Mutating a nanobody against a Bacillaceae DUF2524 family protein

The target, a DUF2524 family protein from Bacillaceae (possibly one domain of it): MATRDSMERLITEIKEKIDTAKKELDETNRNGYDVDYDYTNAQTDLEQAEAEIEQMKLSANHQQREQLHRLHLQVSQVLNDMYLDEVDLNEYS

The starting nanobody, numbered sequentially rather than by an antibody scheme: QLQLQESGPGLVKPSETLSLTCTVSGGSSSIDDYSWGWIRQPPGKGLEWIGHILPGGFAFYNPSLENRVTISVDTSKNQFSLKLSSVTAADTAVYYCARDQYDEDSGRRSWVRGQGTLVTVSS

Co-folded model of the target and the binder:
Amino acid sequence: MATRDSMERLITEIKEKIDTAKKELDETNRNGYDVDYDYTNAQTDLEQAEAEIEQMKLSANHQQREQLHRLHLQVSQVLNDMYLDEVDLNEYS
Amino acid sequence: QLQLQESGPGLVKPSETLSLTCTVSGGSSSIDDYSWGWIRQPPGKGLEWIGHILPGGFAFYNPSLENRVTISVDTSKNQFSLKLSSVTAADTAVYYCARDQYDEDSGRRSWVRGQGTLVTVSS
């Protein structure tokens, strides 16, 4: 079972990455097609976050797994929106 | 130049497993250098990201599908595959395979997709 401190640090860190990715995605949606290194880095950070969530689940208790699942859903939703945005951009070329 | 070709049955019965293969040809790069993904579009609806697999074999799946989906790579055949279990009529869609790519000048990531194949789930 994961320690409370390690779980809290992971959740806080990943929520910051989610917020950063949402800002990058929102900037792309307002400006049309303008993907750059900050967008790609934010996306890569969320992919890493998914791996970290899965690893932390191995040592999580029931309540912690529920928290991690909700976090996973947030990460995964932003990632899916970012991936779809990348496919739609190819269709405009 | 890269070509991606989806193949598999066009008709699948409810409760069975949908199985598709993407054959990768062309280009100068190894299948091990890229991420490979699957996307679908139900008739009259928008695109839905199914998932993708990294060069190291770690896969990311859409949470709405993750309990039913598996993506795998066969490097010896330059193919990757999708298996989606326990299908229903809601899984009827055009299915596309895809590879990631980067534009080094802009830092942009995008996905090149194949032409798609319609899979209908019907009894």
């Amino acid at each position: 079972m994961a320690t409370r401190d390690s779980m809290e640090r992971l959740i806080t860190e990943i929520k910051e990455k989610i917020d950063t990715a949402k800002k990058e995605l929102d900037e792309t949606n307002r400006n049309g097609y303008d993907v750059d290194y900050d967008y790609t880095n934010a996306q890569t950070d969320l992919e890493q976050a998914e791996a970290e969530i899965e690893q932390m689940k191995l040592s999580a208790n029931h309540q912690q797994r529920e928290q991690l699942h909700r976090l996973h859903l947030q990460v995964s939703q932003v990632l899916n929106d970012m991936y779809l945005d990348e496919v739609d951009l190819n269709e405009y070329s | 130049q890269l070509q991606l070709q989806e193949s598999g049955p066009g008709l699948v019965k409810p409760s069975e497993t949908l199985s598709l293969t993407c054959t990768v040809s062309g280009g100068s790069s190894s299948i091990d250098d890229y991420s490979w993904g699957w996307i679908r579009q139900p008739p009259g609806k928008g695109l839905e990201w199914i998932g993708h697999i990294l060069p190291g074999g770690f896969a990311f799946y859409n949470p709405s599908l993750e309990n039913r989906v598996t993506i795998s790579v066969d490097t010896s055949k330059n193919q990757f595959s999708l298996k989606l279990s326990s299908v229903t009529a809601a899984d009827t869609a055009v299915y596309y395979c895809a590879r990631d790519q980067y534009d080094e000048d802009s830092g942009r990531r995008s996905w090149v997709r194949g032409q798609g194949t319609l899979v209908t789930v019907s009894s």

The site was mostly helical. The nanobody's framework covered target Asn80, Tyr83, Leu84 and Val87, while its CDR2 loop met target Glu47, Glu50, Ala51 and Tyr83. Its CDR3 loop reached target Tyr37, Thr40, Gln43, Glu47 and Glu86. All structures and binding effects here were computed, and only experiments could confirm them.

Round 1 changed the binder's phenylalanine 60 to tyrosine, glutamate 104 to aspartate and valine 112 to isoleucine. Phe60 had rested on target Glu47 and Glu50, and Glu104 had shared a backbone hydrogen bond with target Tyr37. The variant greatly underperformed the start in silico. It could not be placed reliably, so its contacts offered no explanation.

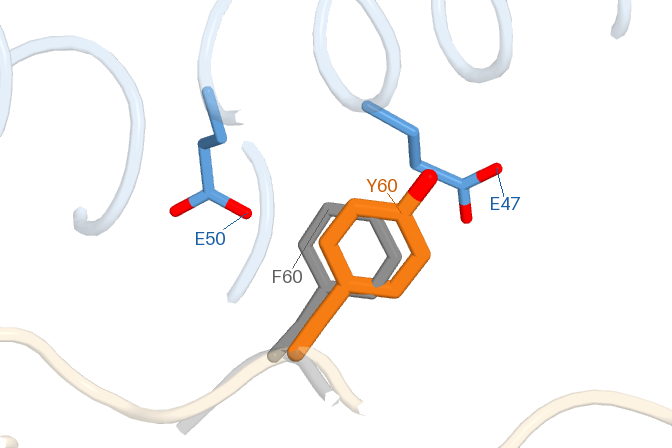
Phenylalanine 60 to tyrosine beside target Glu47 and Glu50, with the old side chain gray, the new one orange and target residues blue. Here and below, any dashes link polar atoms that lie close in one sampled model; only those that persist from model to model count as bonds in the text.

Round 2 took glycine 56 to serine, phenylalanine 58 to arginine and glutamine 101 to phenylalanine. Only Phe58 had made firm contact, on target Ala51. Predicted affinity was far lower, and the pose was uncertain. Arginine may have suited that nonpolar spot poorly, although its effect was not isolated.

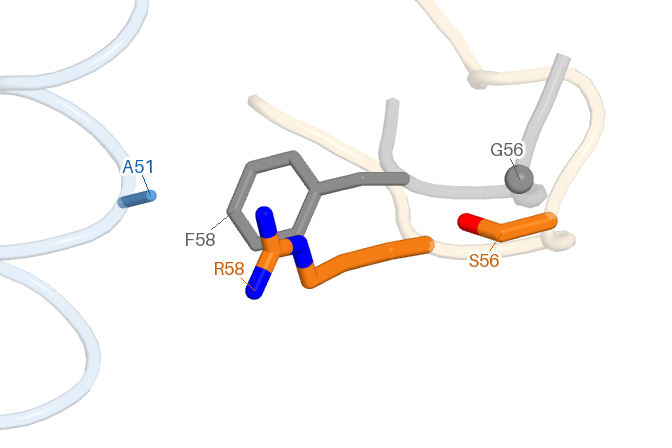
Phenylalanine 58 to arginine and glycine 56 to serine, with target Ala51.

Round 3 combined phenylalanine 60 to lysine, tyrosine 61 to phenylalanine and valine 112 to alanine. Phe60 had faced the target glutamates, while the others grazed target Ser76 and Asn90, respectively. This was expected to be a much weaker binder. No dependable pose emerged, despite the apparent charge match between lysine and glutamate.

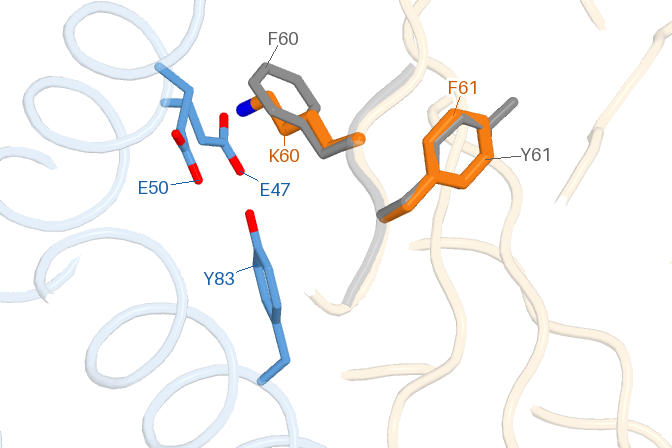
Phenylalanine 60 to lysine and tyrosine 61 to phenylalanine, overlaid on the earlier pose with target Glu47, Glu50 and Tyr83.

In round 4, the mutations were phenylalanine 58 to tryptophan, serine 106 to glutamate and arginine 109 to tyrosine. Arg109 had hydrogen-bonded to target Gln43 and formed a salt bridge with target Glu47. The result was far inferior by the score and had no trustworthy placement. Making CDR3 more negative may have been costly beside an acidic surface.

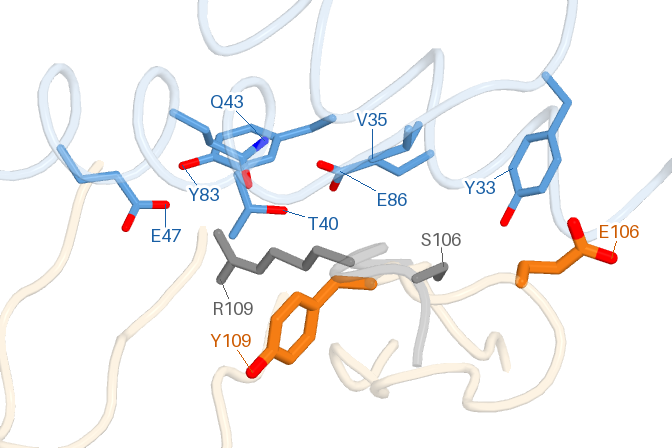
Arginine 109 to tyrosine and serine 106 to glutamate, overlaid on the earlier pose with target Gln43, Glu47 and Glu86.

Round 5 changed phenylalanine 58 to tyrosine, phenylalanine 60 to methionine and serine 110 to glycine. The rings had covered target Glu47, Glu50 and Ala51, and Ser110 had hydrogen-bonded to target Asn90. The variant underperformed in silico, so the start remained the running best. An uncertain pose left the cause open.

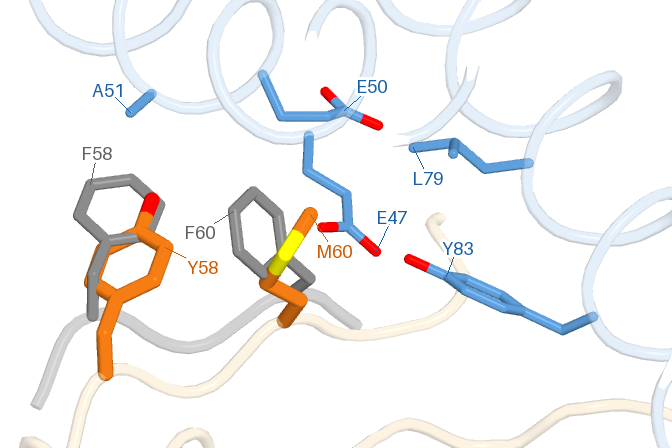
Phenylalanine 60 to methionine and phenylalanine 58 to tyrosine, with target Glu47, Glu50 and Ala51.

Round 6 took isoleucine 31 to aspartate and tyrosine 34 to glutamate in CDR1, and aspartate 100 to arginine in CDR3. None had touched the target consistently. Predicted affinity was higher, and this became the running best. Arg100 hydrogen-bonded to target Gln43 and took over the salt bridge to target Glu47 from binder Arg109, which gained a hydrogen bond to target Thr44. The new CDR1 residues still made no steady contact. Reversing the charge at 100 was therefore the likeliest benefit, though it was not tested alone.

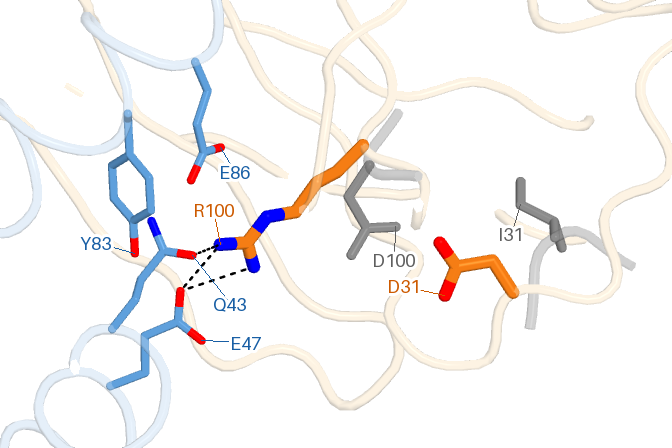
Aspartate 100 to arginine and isoleucine 31 to aspartate, with target Gln43, Glu47, Tyr83 and Glu86.

Round 7 brought tyrosine 61 to tryptophan, arginine 100 to tyrosine and arginine 108 to serine. In the running best, these arginines had paired with target Glu47 and Asp36, respectively. The mutations were predicted to destabilize the complex severely. No reliable pose remained, plausibly because neutral side chains could not replace the salt bridges.

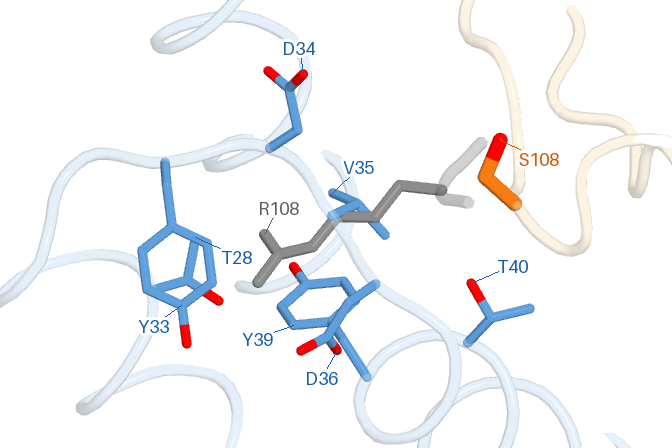
Arginine 108 to serine, near target Asp36 and Tyr39.

Round 8 changed histidine 52 to methionine, arginine 100 to serine and tryptophan 111 to threonine. His52 had hydrogen-bonded to target Tyr83, Arg100 to target Gln43, and Trp111 to target Glu86 while also lying against target Val87. Predicted affinity fell sharply, and the pose was unresolved. The small serine and threonine probably could not reach those partners.

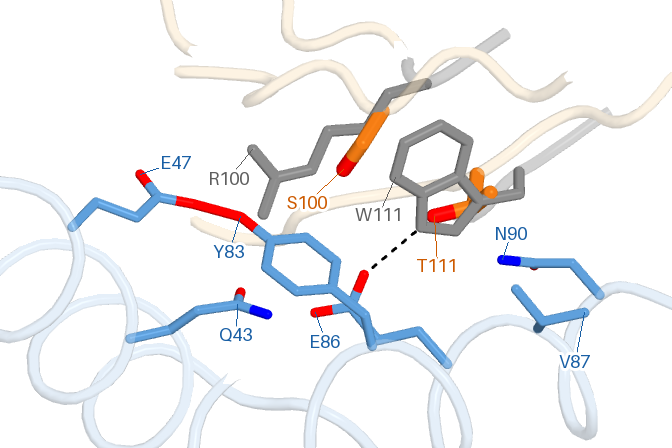
Tryptophan 111 to threonine and arginine 100 to serine, with target Glu47, Glu86 and Val87.

Round 9 combined phenylalanine 60 to tryptophan, arginine 109 to glycine and tryptophan 111 to arginine. Arg109 had hydrogen-bonded to target Gln43 and Thr44, and Trp111 had covered target Glu86 and Val87. The design badly underperformed in silico and lacked a credible placement. Losing polar bonds and aromatic packing together may have been responsible.

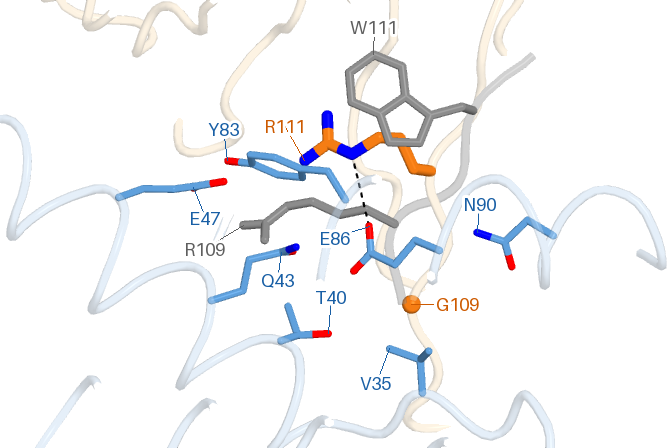
Tryptophan 111 to arginine and arginine 109 to glycine, with target Gln43, Tyr83 and Glu86.

Round 10 took arginine 100 to phenylalanine, tyrosine 102 to valine and arginine 109 to histidine. Between them, the arginines had engaged target Gln43, Thr44 and Glu47, while Tyr102 brushed target Tyr37. A far weaker binder was expected. The pose was doubtful, but stripping positive charge from CDR3 again seemed a likely cause.

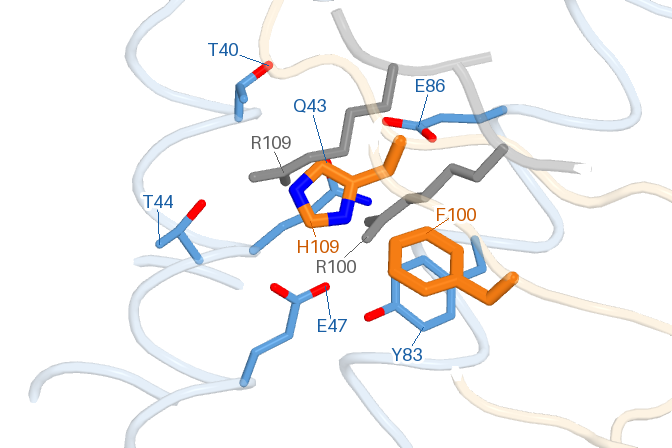
Arginine 109 to histidine and arginine 100 to phenylalanine, with target Gln43, Thr44 and Glu47.

Round 11 changed only glycine 107 to proline. Gly107 had shared a backbone hydrogen bond with target Thr40. The variant was inferior by the score and was not kept. Proline preserved that bond and added packing against target Asp36 and Tyr37, but binder Ile39 left target Val87, and hydrogen bonds to target Asn80 and Gln43 from binder Asn62 and Arg109 disappeared. In this background, a stiffer loop may have fitted locally at a cost elsewhere.

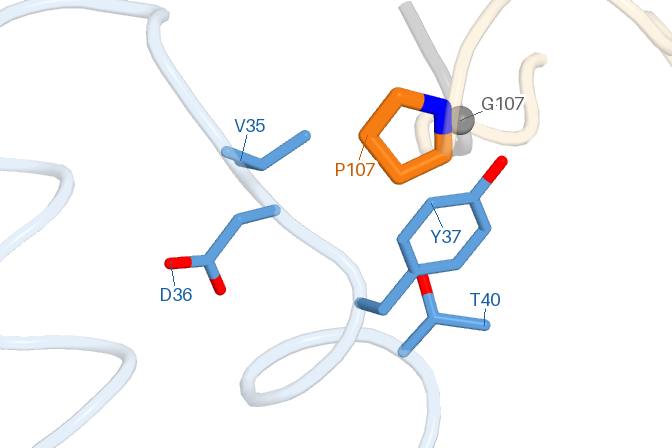
Glycine 107 to proline, with target Val35, Asp36, Tyr37 and Thr40.

Round 12 brought phenylalanine 60 to leucine, serine 106 to threonine and glycine 107 to lysine. Phe60 had lain on target Glu47 and Glu50, Ser106 had skimmed the target loop around Val35, and Gly107 had bonded to target Thr40. The variant outperformed the running best in silico and replaced it. Leu60 kept the glutamate contacts, and binder Leu54 joined it on target Glu47. Lys107 retained the backbone bond and lay against target Asp36 and Tyr37. A closer CDR2 fit, the added CDR3 packing or both could have helped.

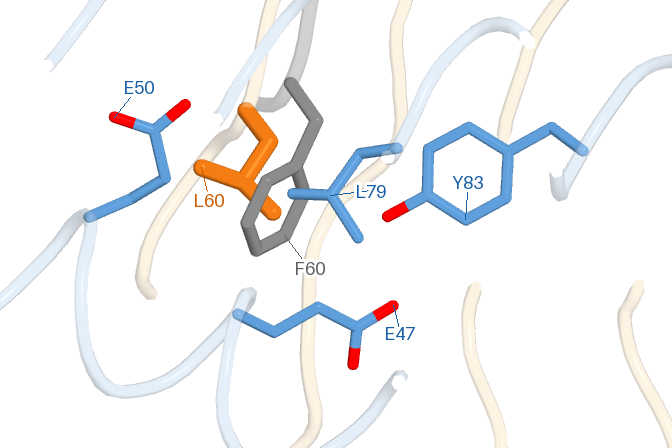
Phenylalanine 60 to leucine, with target Glu47, Glu50, Leu79 and Tyr83.

Round 13 tested histidine 52 to tryptophan alone. His52 had rested against target Tyr83 and hydrogen-bonded to it. Predicted affinity was much lower. Trp52 kept the packing without the bond, and binder Leu60 lost contact with target Glu47, suggesting that the larger ring crowded its neighbors.

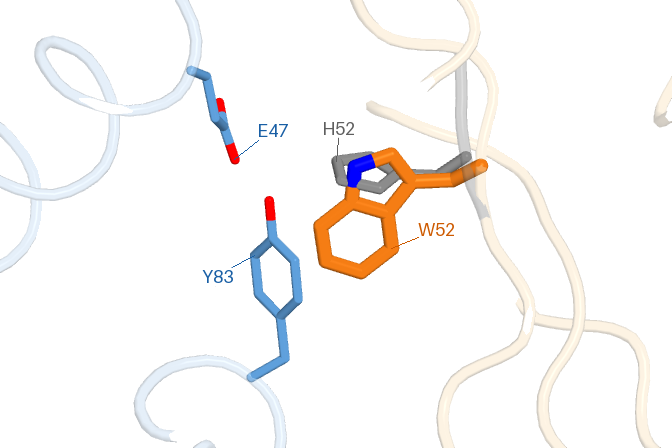
Histidine 52 to tryptophan, with target Glu47 and Tyr83.

Round 14 changed leucine 60 to phenylalanine, arginine 108 to tyrosine and serine 110 to glycine. Leu60 had touched target Glu47 and Glu50, Arg108 had paired with target Asp36, and Ser110 no longer had a steady partner. The set was predicted to destabilize the complex strongly. Phe60 met the same glutamates, but Tyr108 lay on target Val35 with no salt bridge, and binder Lys107 lost its bond to target Thr40. A loosened CDR3 seemed the likeliest explanation.

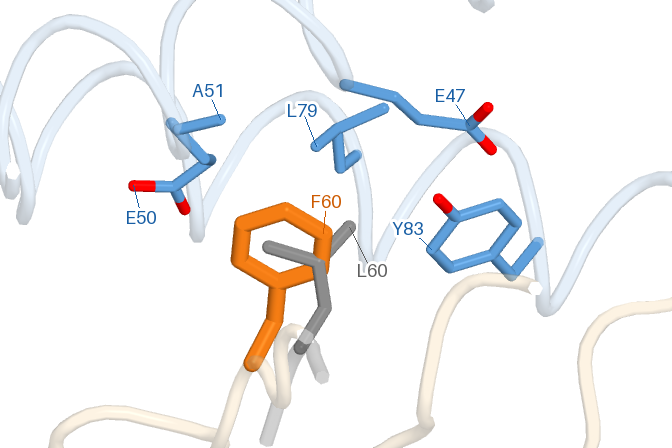
Leucine 60 to phenylalanine, with target Glu47, Glu50, Leu79 and Tyr83.

Round 15 took leucine 54 to isoleucine, leucine 60 to serine and serine 110 to aspartate. Both leucines had rested on target Glu47. The variant was far inferior by the score, with no settled pose. Reduced nonpolar bulk and an extra negative charge were both possible causes.

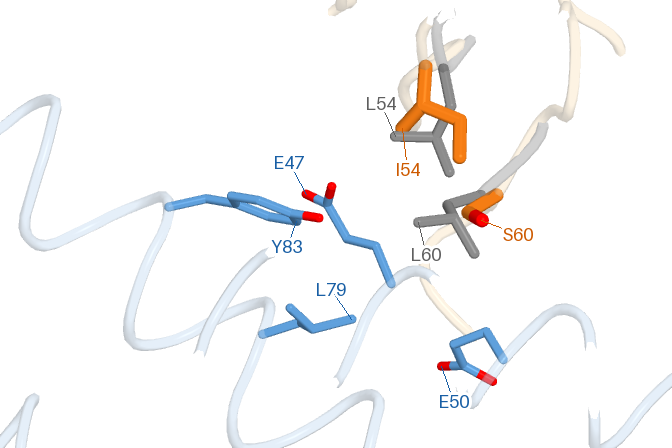
Leucine 60 to serine and leucine 54 to isoleucine, overlaid on the earlier pose with target Glu47 and Glu50.

Round 16 combined leucine 60 to serine, lysine 107 to arginine and arginine 109 to histidine. Leu60 had covered the target glutamates, Lys107 had met target Asp36, Tyr37 and Thr40, and Arg109 had bonded to target Gln43 and Thr44. This was expected to be a much weaker binder. Ser60 hydrogen-bonded to target Glu50 and His72, but Arg107 had no lasting contact and His109 only grazed the target. The new bonds apparently could not offset those losses.

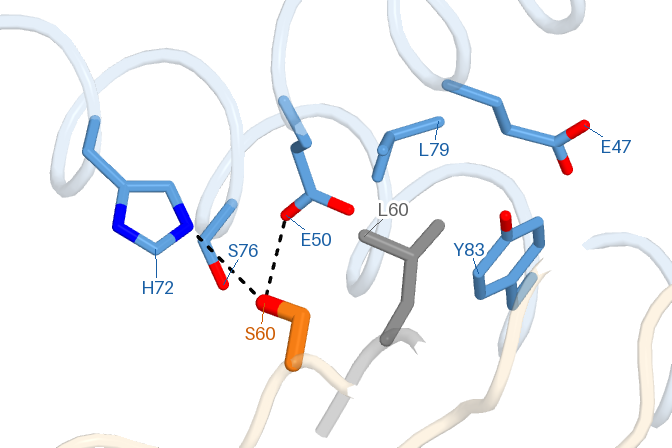
Leucine 60 to serine, with target Glu47, Glu50 and His72.

Round 17 changed leucine 54 to asparagine, phenylalanine 58 to proline and threonine 106 to histidine. Leu54 had touched target Glu47, and Phe58 had spanned target Glu50, Ala51 and Glu54. The design underperformed heavily in silico and could not be placed with confidence. CDR2 may have lost both its packing surface and its shape.

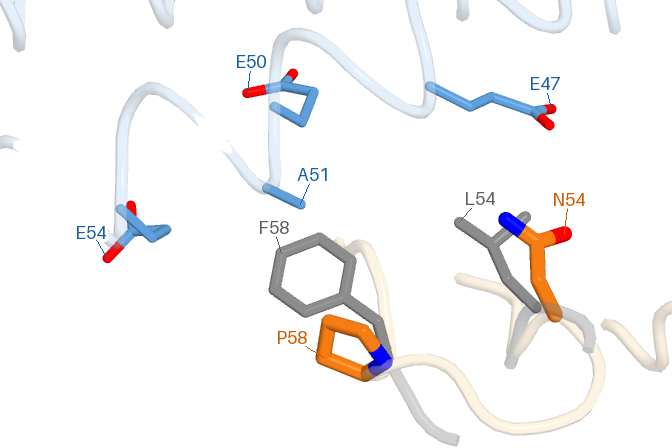
Phenylalanine 58 to proline and leucine 54 to asparagine, overlaid on the earlier pose with target Glu47, Glu50, Ala51 and Glu54.

Round 18 changed only lysine 107 to proline. Lys107 had lain against target Asp36 and Tyr37, with a backbone bond to target Thr40. The mutation was predicted to stabilize the complex and entered the running best. Pro107 kept those contacts and added target Val35. Binder Leu60 reached target Tyr83 and binder Asn62 regained its bond to target Asn80, although binder His52 lost its hydrogen bond. Proline had lowered predicted affinity in round 11, so its value probably depended on the residue it replaced and on the binder now carrying Leu60 and Thr106.

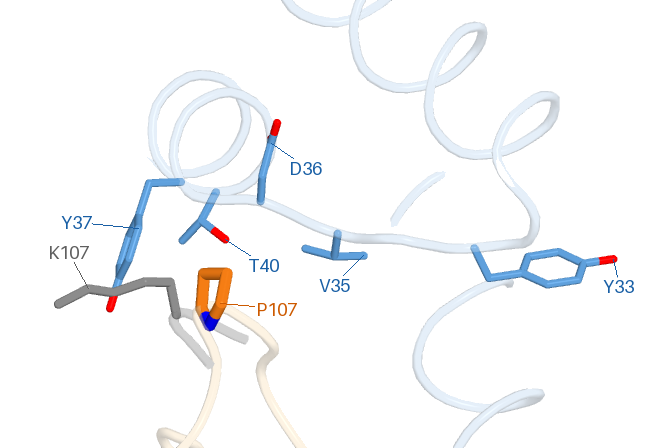
Lysine 107 to proline, with target Val35, Asp36, Tyr37 and Thr40.

Round 19 took leucine 60 to isoleucine, proline 107 to arginine and serine 110 to aspartate. Leu60 had sat among target Glu47, Glu50, Leu79 and Tyr83, Pro107 had lain along target Val35 to Tyr37, and Ser110 had grazed target Asn90. Predicted affinity dropped steeply. Ile60 no longer reached target Tyr83, and Arg107 and Asp110 made only glancing contacts, suggesting a poorer fit in both loops.

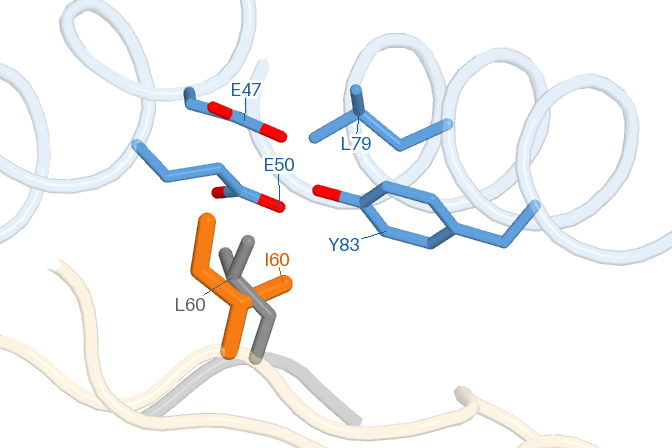
Leucine 60 to isoleucine, with target Glu47, Glu50, Leu79 and Tyr83.

The round 18 design was the best overall and was expected to be a far stronger binder than the start. It carried the new residues Asp31, Glu34, Leu60, Arg100, Thr106 and Pro107.

Its sequence: QLQLQESGPGLVKPSETLSLTCTVSGGSSSDDDESWGWIRQPPGKGLEWIGHILPGGFALYNPSLENRVTISVDTSKNQFSLKLSSVTAADTAVYYCARRQYDEDTPRRSWVRGQGTLVTVSS

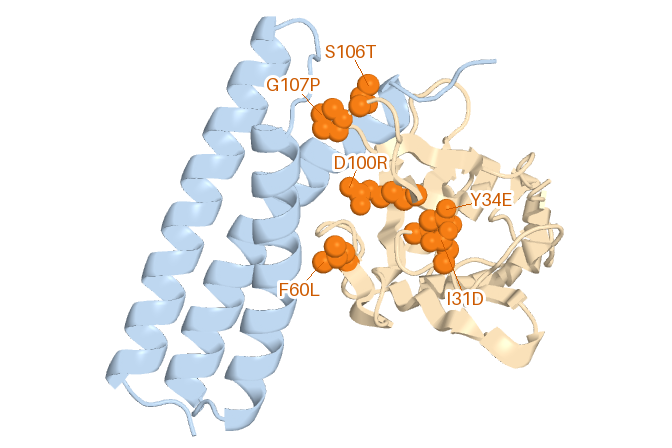
The final complex, with the target pale blue, the binder pale orange and side chains that differ from the start as orange spheres.

The predictions favored a binder that met this acidic target with well-placed arginines. In the best design, Arg100 engaged target Gln43, Glu47 and Glu86, and Arg108 and Arg109 were retained. Packing came from Leu54, Phe58 and Leu60 along the target helix bearing Glu47, a modest-sized His52 on target Tyr83, and Trp111 on target Glu86 and Val87. Framework Ile39 and Trp49, never varied, added further cover. With Leu60 and Thr106 present, proline at 107 was favored over lysine against target Val35 to Tyr37.

The clearest change to avoid was tryptophan at binder position 52. The predictions also disfavored designs that removed the arginines at 100, 108 or 109, replaced Phe58 or Trp111, or put arginine at 107 or aspartate at 110. Those mutations always came in groups, so their individual costs remained uncertain.